Designing a minibinder against a pyridoxamine 5'-phosphate oxidase domain protein

The target is a pyridoxamine 5'-phosphate oxidase N-terminal domain-containing protein from Gammaproteobacteria.

Target sequence: MSFAYPWVEGPPWPDKVLPREQLEDHIQHLLAETNMCVLATIGRNGPIASPIEYYADGLDIYVLPDPDTPKLAAMQRDSRISLAVHREYHGWHSAHGLQYFGQVEVIEPDAPGWDHAMKVFRWHGWMSDLGMDTAEPFKRQVAKIVPDRILYTETWLWNQGYSAKQVWQREG

Starting binder: MKYKDLTDKEEKELYTAMDQGAYEAKYVIFKAKKDGDKDWKKVLKKVEKILKKAVKTMKKYGVTDEEIFEKKKKVYEWL

Computed backbone of the complex, before any changes:
Amino acid sequence: MSFAYPWVEGPPWPDKVLPREQLEDHIQHLLAETNMCVLATIGRNGPIASPIEYYADGLDIYVLPDPDTPKLAAMQRDSRISLAVHREYHGWHSAHGLQYFGQVEVIEPDAPGWDHAMKVFRWHGWMSDLGMDTAEPFKRQVAKIVPDRILYTETWLWNQGYSAKQVWQREG
Amino acid sequence: MKYKDLTDKEEKELYTAMDQGAYEAKYVIFKAKKDGDKDWKKVLKKVEKILKKAVKTMKKYGVTDEEIFEKKKKVYEWL
Repeated sequence: MSFAYPWVEGPPWPDKVLPREQLEDHIQHLLAETNMCVLATIGRNGPIASPIEYYADGLDIYVLPDPDTPKLAAMQRDSRISLAVHREYHGWHSAHGLQYFGQVEVIEPDAPGWDHAMKVFRWHGWMSDLGMDTAEPFKRQVAKIVPDRILYTETWLWNQGYSAKQVWQREG
Repeated sequence: MKYKDLTDKEEKELYTAMDQGAYEAKYVIFKAKKDGDKDWKKVLKKVEKILKKAVKTMKKYGVTDEEIFEKKKKVYEWL
């Protein structure tokens, strides 16, 4: 495979927009490649950035915040959220990640959607990591995050004639 | 030969092969699953074509057979 570095060779930089379905495929693939994000919540004393495990269901994101933490309190106080997912950085030619802006809903045990959220989070694996063998998940709050806008960056898209920065926005 | 003896250009070529090649191969598997494509022989042929190009570059810069095997294994785990 031969890699071209169009940014090294100067402008004009590619500027095509990915069709929506293709952009969604790229976003979903990136979200599926890893299970760690940096979650930003609106804290009482300023923004809170928290590395946290996540699992995606399409473009929706599920996290399992620790109880009685500032991030959980912040989510319950203000549903506005952002998060970042990125691949390993090897210089700007390798830039590959996303900024995700959306709303969080904290789902209580026994509420609608809780069972699905725990399945998406793969609660069996999480419990196994804690050394627990149980038929039922612990009754914990889970957070569902739904996107309003996603800024997707992949420098490699230049080689296909597309802008390295693509914008997904919720319709309607 | 170690990675750190490479020029800046060679280092970028190597990391592109190691990271982008694997990512694109996994994308083929991801898309096949999303689309419900059951022709896994065809899917694997595409994956192996992408990985072959990446492996050629990795070998060019002295990546060990053990590391190449582990990187391919992580791709195939997506099946």

The structures and binding effects described here may be plausible, but they are computed predictions, not measurements.

Round 1. The binder's T16 and Q20 both rest against target W156, and Q20 hydrogen-bonds to target E154. What does T16V+Q20Y do to the starting design? Result: The pair is predicted to be tolerated, with no clear gain, so the starting design remains the current lead. Both new residues touch W156, V16 reaches target F3, and Y20 bonds to the backbone of target S94 instead of E154. Binder E24 loses its hydrogen bond to W156, so gains and losses may cancel.

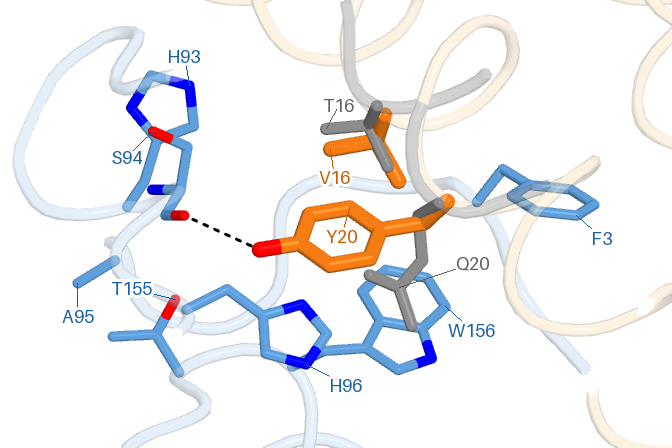
T16V+Q20Y near target F3, S94 and W156, with old side chains in gray, new ones in orange and target residues in blue. Here and below, any dashes link polar atoms that lie close in one sampled model; the text counts only contacts that most of the models share.

Round 2. Binder E24 hydrogen-bonds to target W156, while binder K34 forms a salt bridge with target D25. What if both become aromatic, in E24F+K34Y? Result: The variant ranks far lower and cannot be placed reliably on the target. Losing either polar interaction could be responsible.

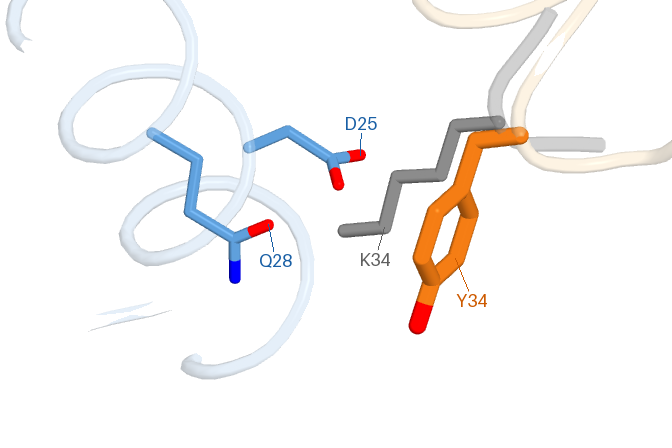
K34Y beside target D25 and Q28, with the variant laid onto the earlier design's pose.

Round 3. How does K34L fare, putting a hydrophobic side chain where lysine pairs with target D25? Result: It is predicted to bind worse, and its position on the target is uncertain. Leucine cannot form a salt bridge, which suggests that the charge matters.

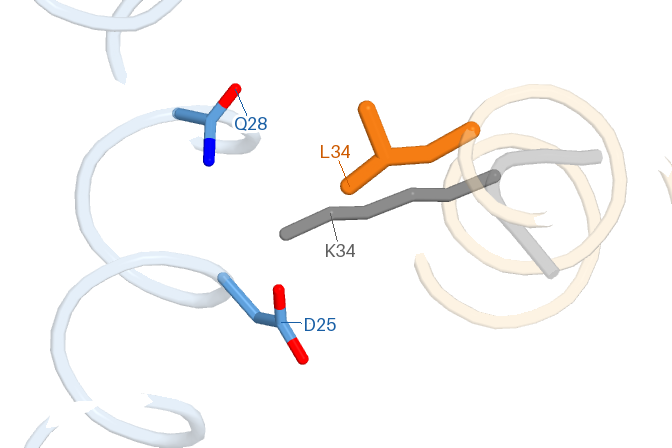
K34L beside target D25 and Q28.

Round 4. Binder Y27 lies against target D25 and H29. What happens when Y27F removes its hydroxyl? Result: The substitution is predicted to be harmless, and the current lead stays. F27 touches the same two residues, so the ring seems to provide the useful packing.

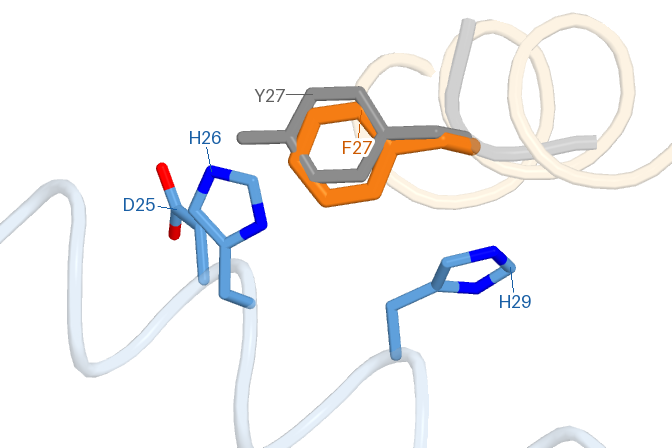
Y27F with target D25, H26 and H29.

Round 5. What does K34Y do alone, replacing the salt bridge partner of target D25 with an aromatic hydrogen-bond donor? Result: It is predicted to be very damaging, and no dependable binding arrangement emerges. This substitution could account for round 2 without E24F. Leucine and tyrosine both lack the positive charge, the likeliest common cause.

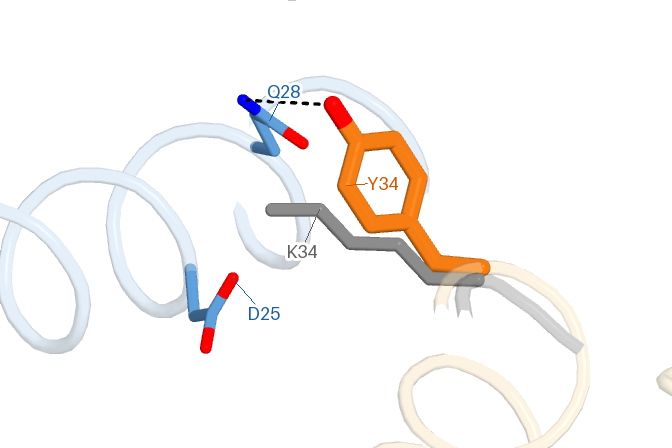
K34Y with target D25 and Q28.

Round 6. Binder K9 grazes target Y5, and binder F30 covers target D25, Q28 and H29. What follows from K9M+F30S? Result: Predicted binding is far worse, with no trustworthy picture of the new contacts. Serine is probably too small to replace the ring's packing, although K9M may contribute.

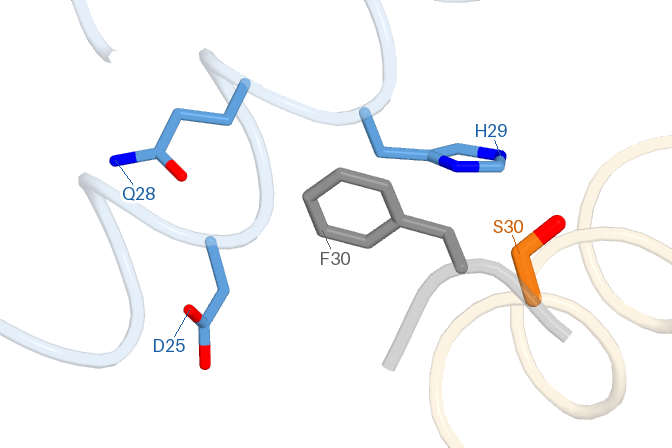
F30S facing target D25, Q28 and H29.

Round 7. Methionine offers a flexible, hydrophobic alternative to F30 against target D25, Q28 and H29. How does F30M+K53M fare, given that binder K53, on the second helix, only brushes target M1? Result: The pair ranks lower, and its placement is unresolved. Methionine may fit this patch less well than a flat ring, but its effect cannot be separated from that of K53M.

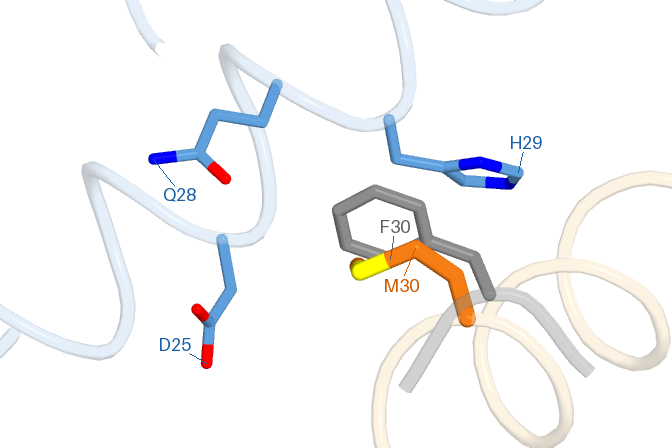
F30M facing target D25, Q28 and H29.

Round 8. Binder Q20 bonds to target E154 and touches target W156. What if a positive charge goes there while the F30 ring by target H29 is replaced, in Q20R+F30M? Result: This is predicted to destabilize the complex. The model is too uncertain to show whether arginine reaches E154. Both variants carrying F30M rank lower, which casts suspicion on it without isolating it.

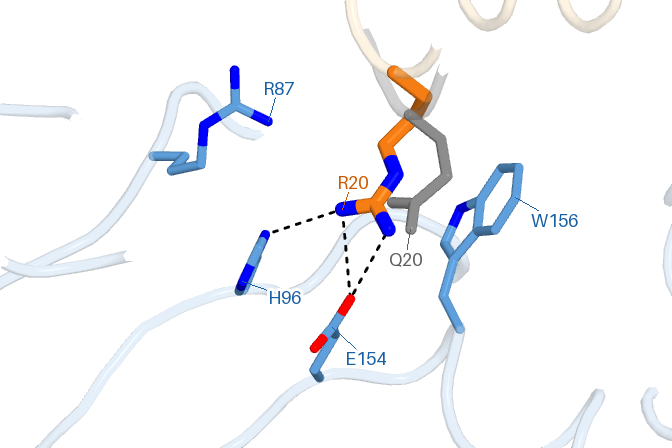
Q20R among target R87, H96, E154 and W156.

Round 9. Binder Y15 leans on target H90, and binder Y27 on target D25 and H29. What comes of shrinking one and enlarging the other with Y15L+Y27W? Result: The combination is predicted to be harmful. L15 still touches H90, and W27 adds target H26 to its packing partners, though a backbone hydrogen bond with H29 is no longer seen. The contacts do not clearly explain the decline.

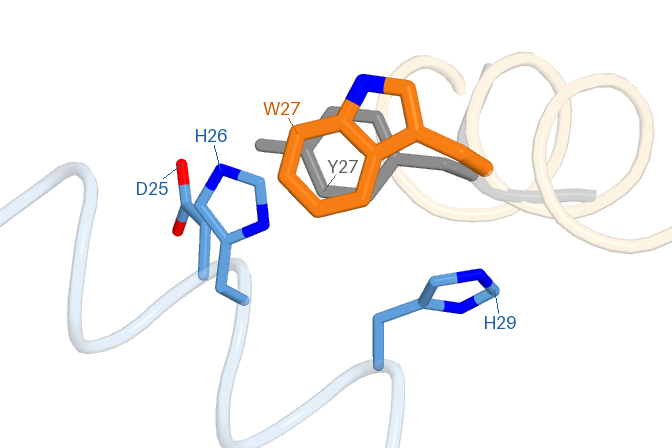
Y27W with target D25, H26 and H29.

Round 10. Binder K12 sits against target Y5 and H93, and binder Y27 against target D25 and H29. What should we expect from K12I+Y27F? Result: The pair is predicted to be advantageous and becomes the current lead. I12 touches H93, while F27 spans target D25, H26 and H29. Since Y27F alone makes little difference, the gain probably comes from K12I or from the combination. A compact hydrophobic side chain may suit the nearby target rings better than lysine.

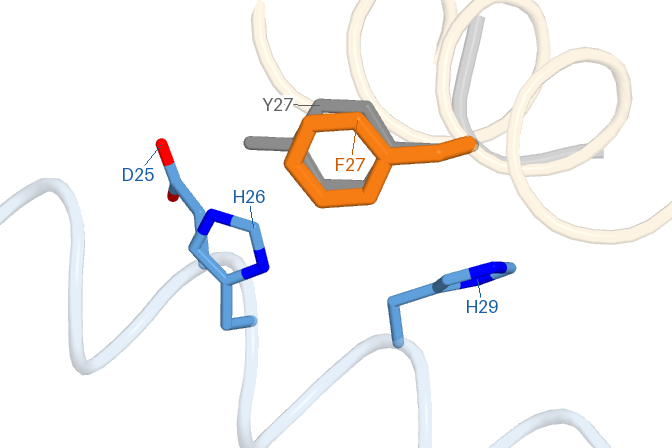
Y27F against target D25, H26 and H29.

Round 11. In the current lead, binder E24 bonds to target W156 but lies near the like charge of target E154, and binder F27 contacts target D25, H26 and H29. What does E24Y+F27Y change? Result: It ranks about the same and is not carried forward. Y27 keeps the ring's contacts, while Y24 touches target H26, E154 and W156 and hydrogen-bonds to E154. Binder Q20 loses its own bond to E154, perhaps offsetting any relief of repulsion.

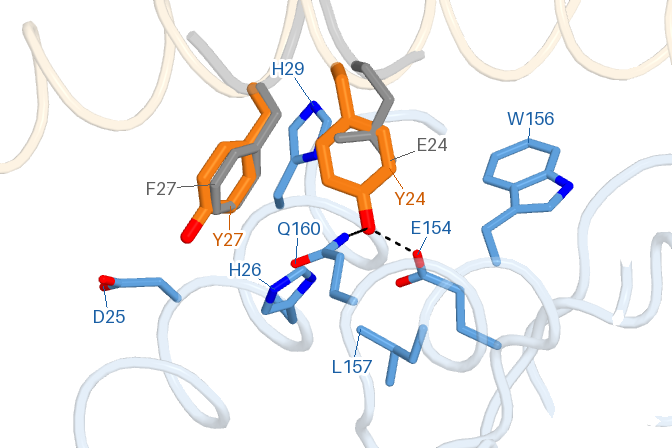
E24Y+F27Y near target D25, H26, H29, E154 and W156.

Round 12. On the binder's second helix, K52 makes no lasting target contact and K53 now rests on target F3. What happens when K52A+K53A trims both? Result: The variant is predicted to bind better and takes over as the current lead. A52 stays clear of the target, A53 lightly touches target M1 and F3, and binder I50 gains contact with M1. Alanine may favor the helix or make room for the target's hydrophobic N-terminus, but neither substitution can be credited alone.

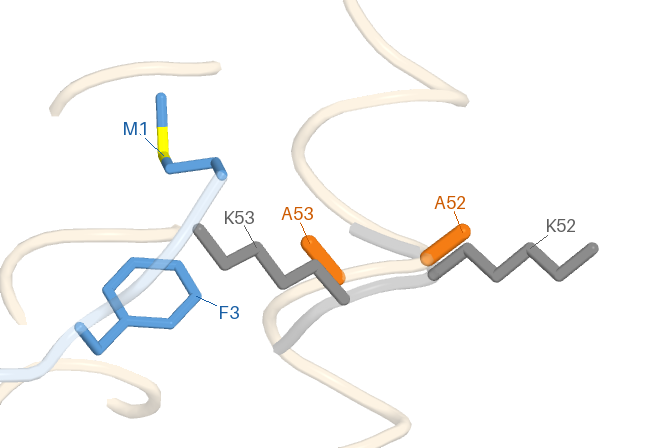
K52A+K53A with target M1 and F3.

Round 13. Binder F27 lies across target D25, H26 and H29. How does a small polar amide compare, in F27N? Result: It is predicted to destabilize the complex greatly. N27 touches and hydrogen-bonds to H29 but loses D25 and H26, and binder Y23 loses its bond to target H96. A polar contact apparently cannot replace the ring's broad coverage.

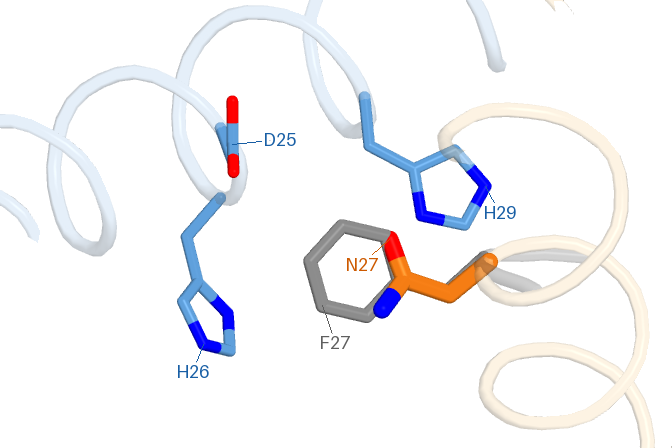
F27N with target D25, H26 and H29.

Round 14. Binder A22 sits within the first helix and has no consistent contact with the target. What does A22P do there? Result: It is predicted to be helpful and joins the current lead. P22 also stays off the target, but binder D19 gains a hydrogen bond to target H90. Proline usually disrupts helices, and here a local bend might reposition D19, though that is conjecture.

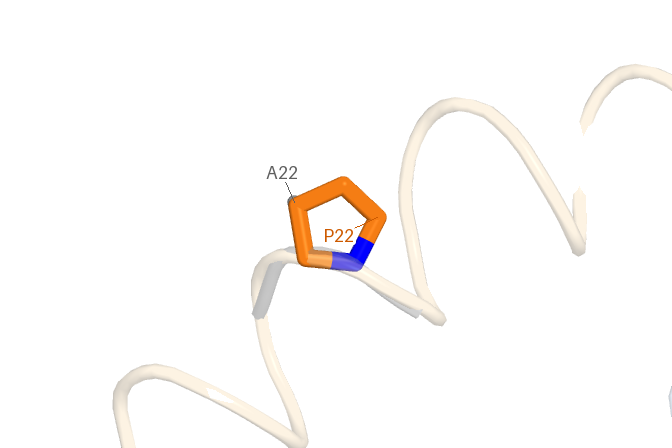
A22P, with no target residue close enough to be drawn.

Round 15. Binder I12 now touches target Y5 and H93, and binder F27 covers target D25, H26 and H29. With acidic D25 nearby, how does I12T+F27K fare? Result: It ranks far lower. T12 keeps both contacts, while K27 bonds to H26 and touches H29 without pairing with D25. Binder D19 trades its bond to target H90 for a salt bridge with target R87. Loss of the ring is a likely cause, as with F27N, though I12T may share the blame.

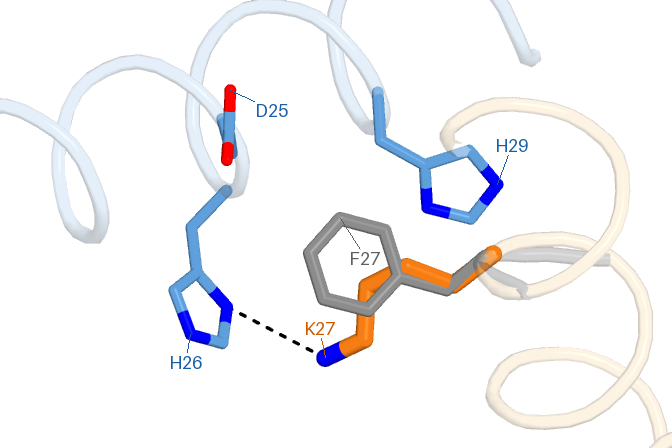
F27K with target D25, H26 and H29.

Round 16. Binder K9 now lies against target Y5, and binder F30 against target Q28, H29 and A32. What is the effect of K9I+F30R? Result: The pair is predicted to be very harmful, leaving the bound geometry in doubt. Every variant lacking F30 ranks lower, which points to the ring, although each also carries a second substitution.

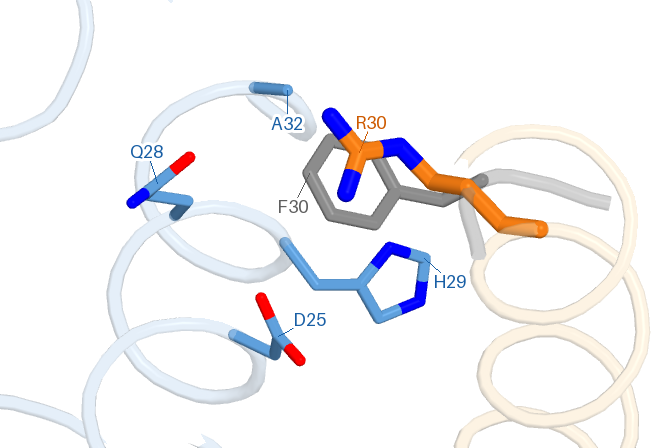
F30R facing target D25, Q28, H29 and A32.

The best design is the lead from round 14, carrying K12I+A22P+Y27F+K52A+K53A. It ranks far higher than the start, and its interface is modelled with confidence.

Final binder: MKYKDLTDKEEIELYTAMDQGPYEAKFVIFKAKKDGDKDWKKVLKKVEKILAAAVKTMKKYGVTDEEIFEKKKKVYEWL

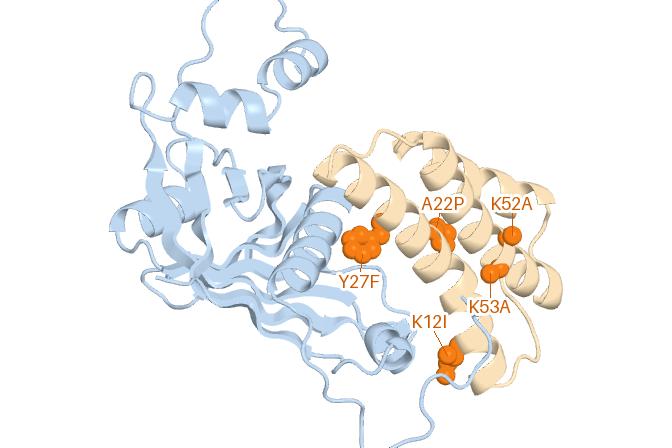
The final complex, with the target in pale blue, the binder in pale orange and side chains that differ from the start as orange spheres.

What does this target want from a binder? The predictions favor aromatic side chains along the target helix that carries D25, H29 and E33. Binder Y23, F27 and F30, joined by W78 from the third helix, gather around target H29, although Y23 and W78 are untested. Position 27 accepts phenylalanine or tyrosine, and position 30 appears to prefer phenylalanine. Positive charges border this cluster: binder K31 and K34 pair with target D25, and binder K26 with target E33, with the direct evidence coming from K34.

Elsewhere, the favored design hydrogen-bonds through D19 to target H90 and through Q20 to target E154, and rests T16, Q20 and E24 on target W156. It has isoleucine at 12 beside target Y5 and H93, alanines at 52 and 53 with the latter against target F3, and proline at 22 outside the interface. The predictions argue against removing the charge at 34, putting a small polar or charged side chain at 27, or giving up the ring at 30.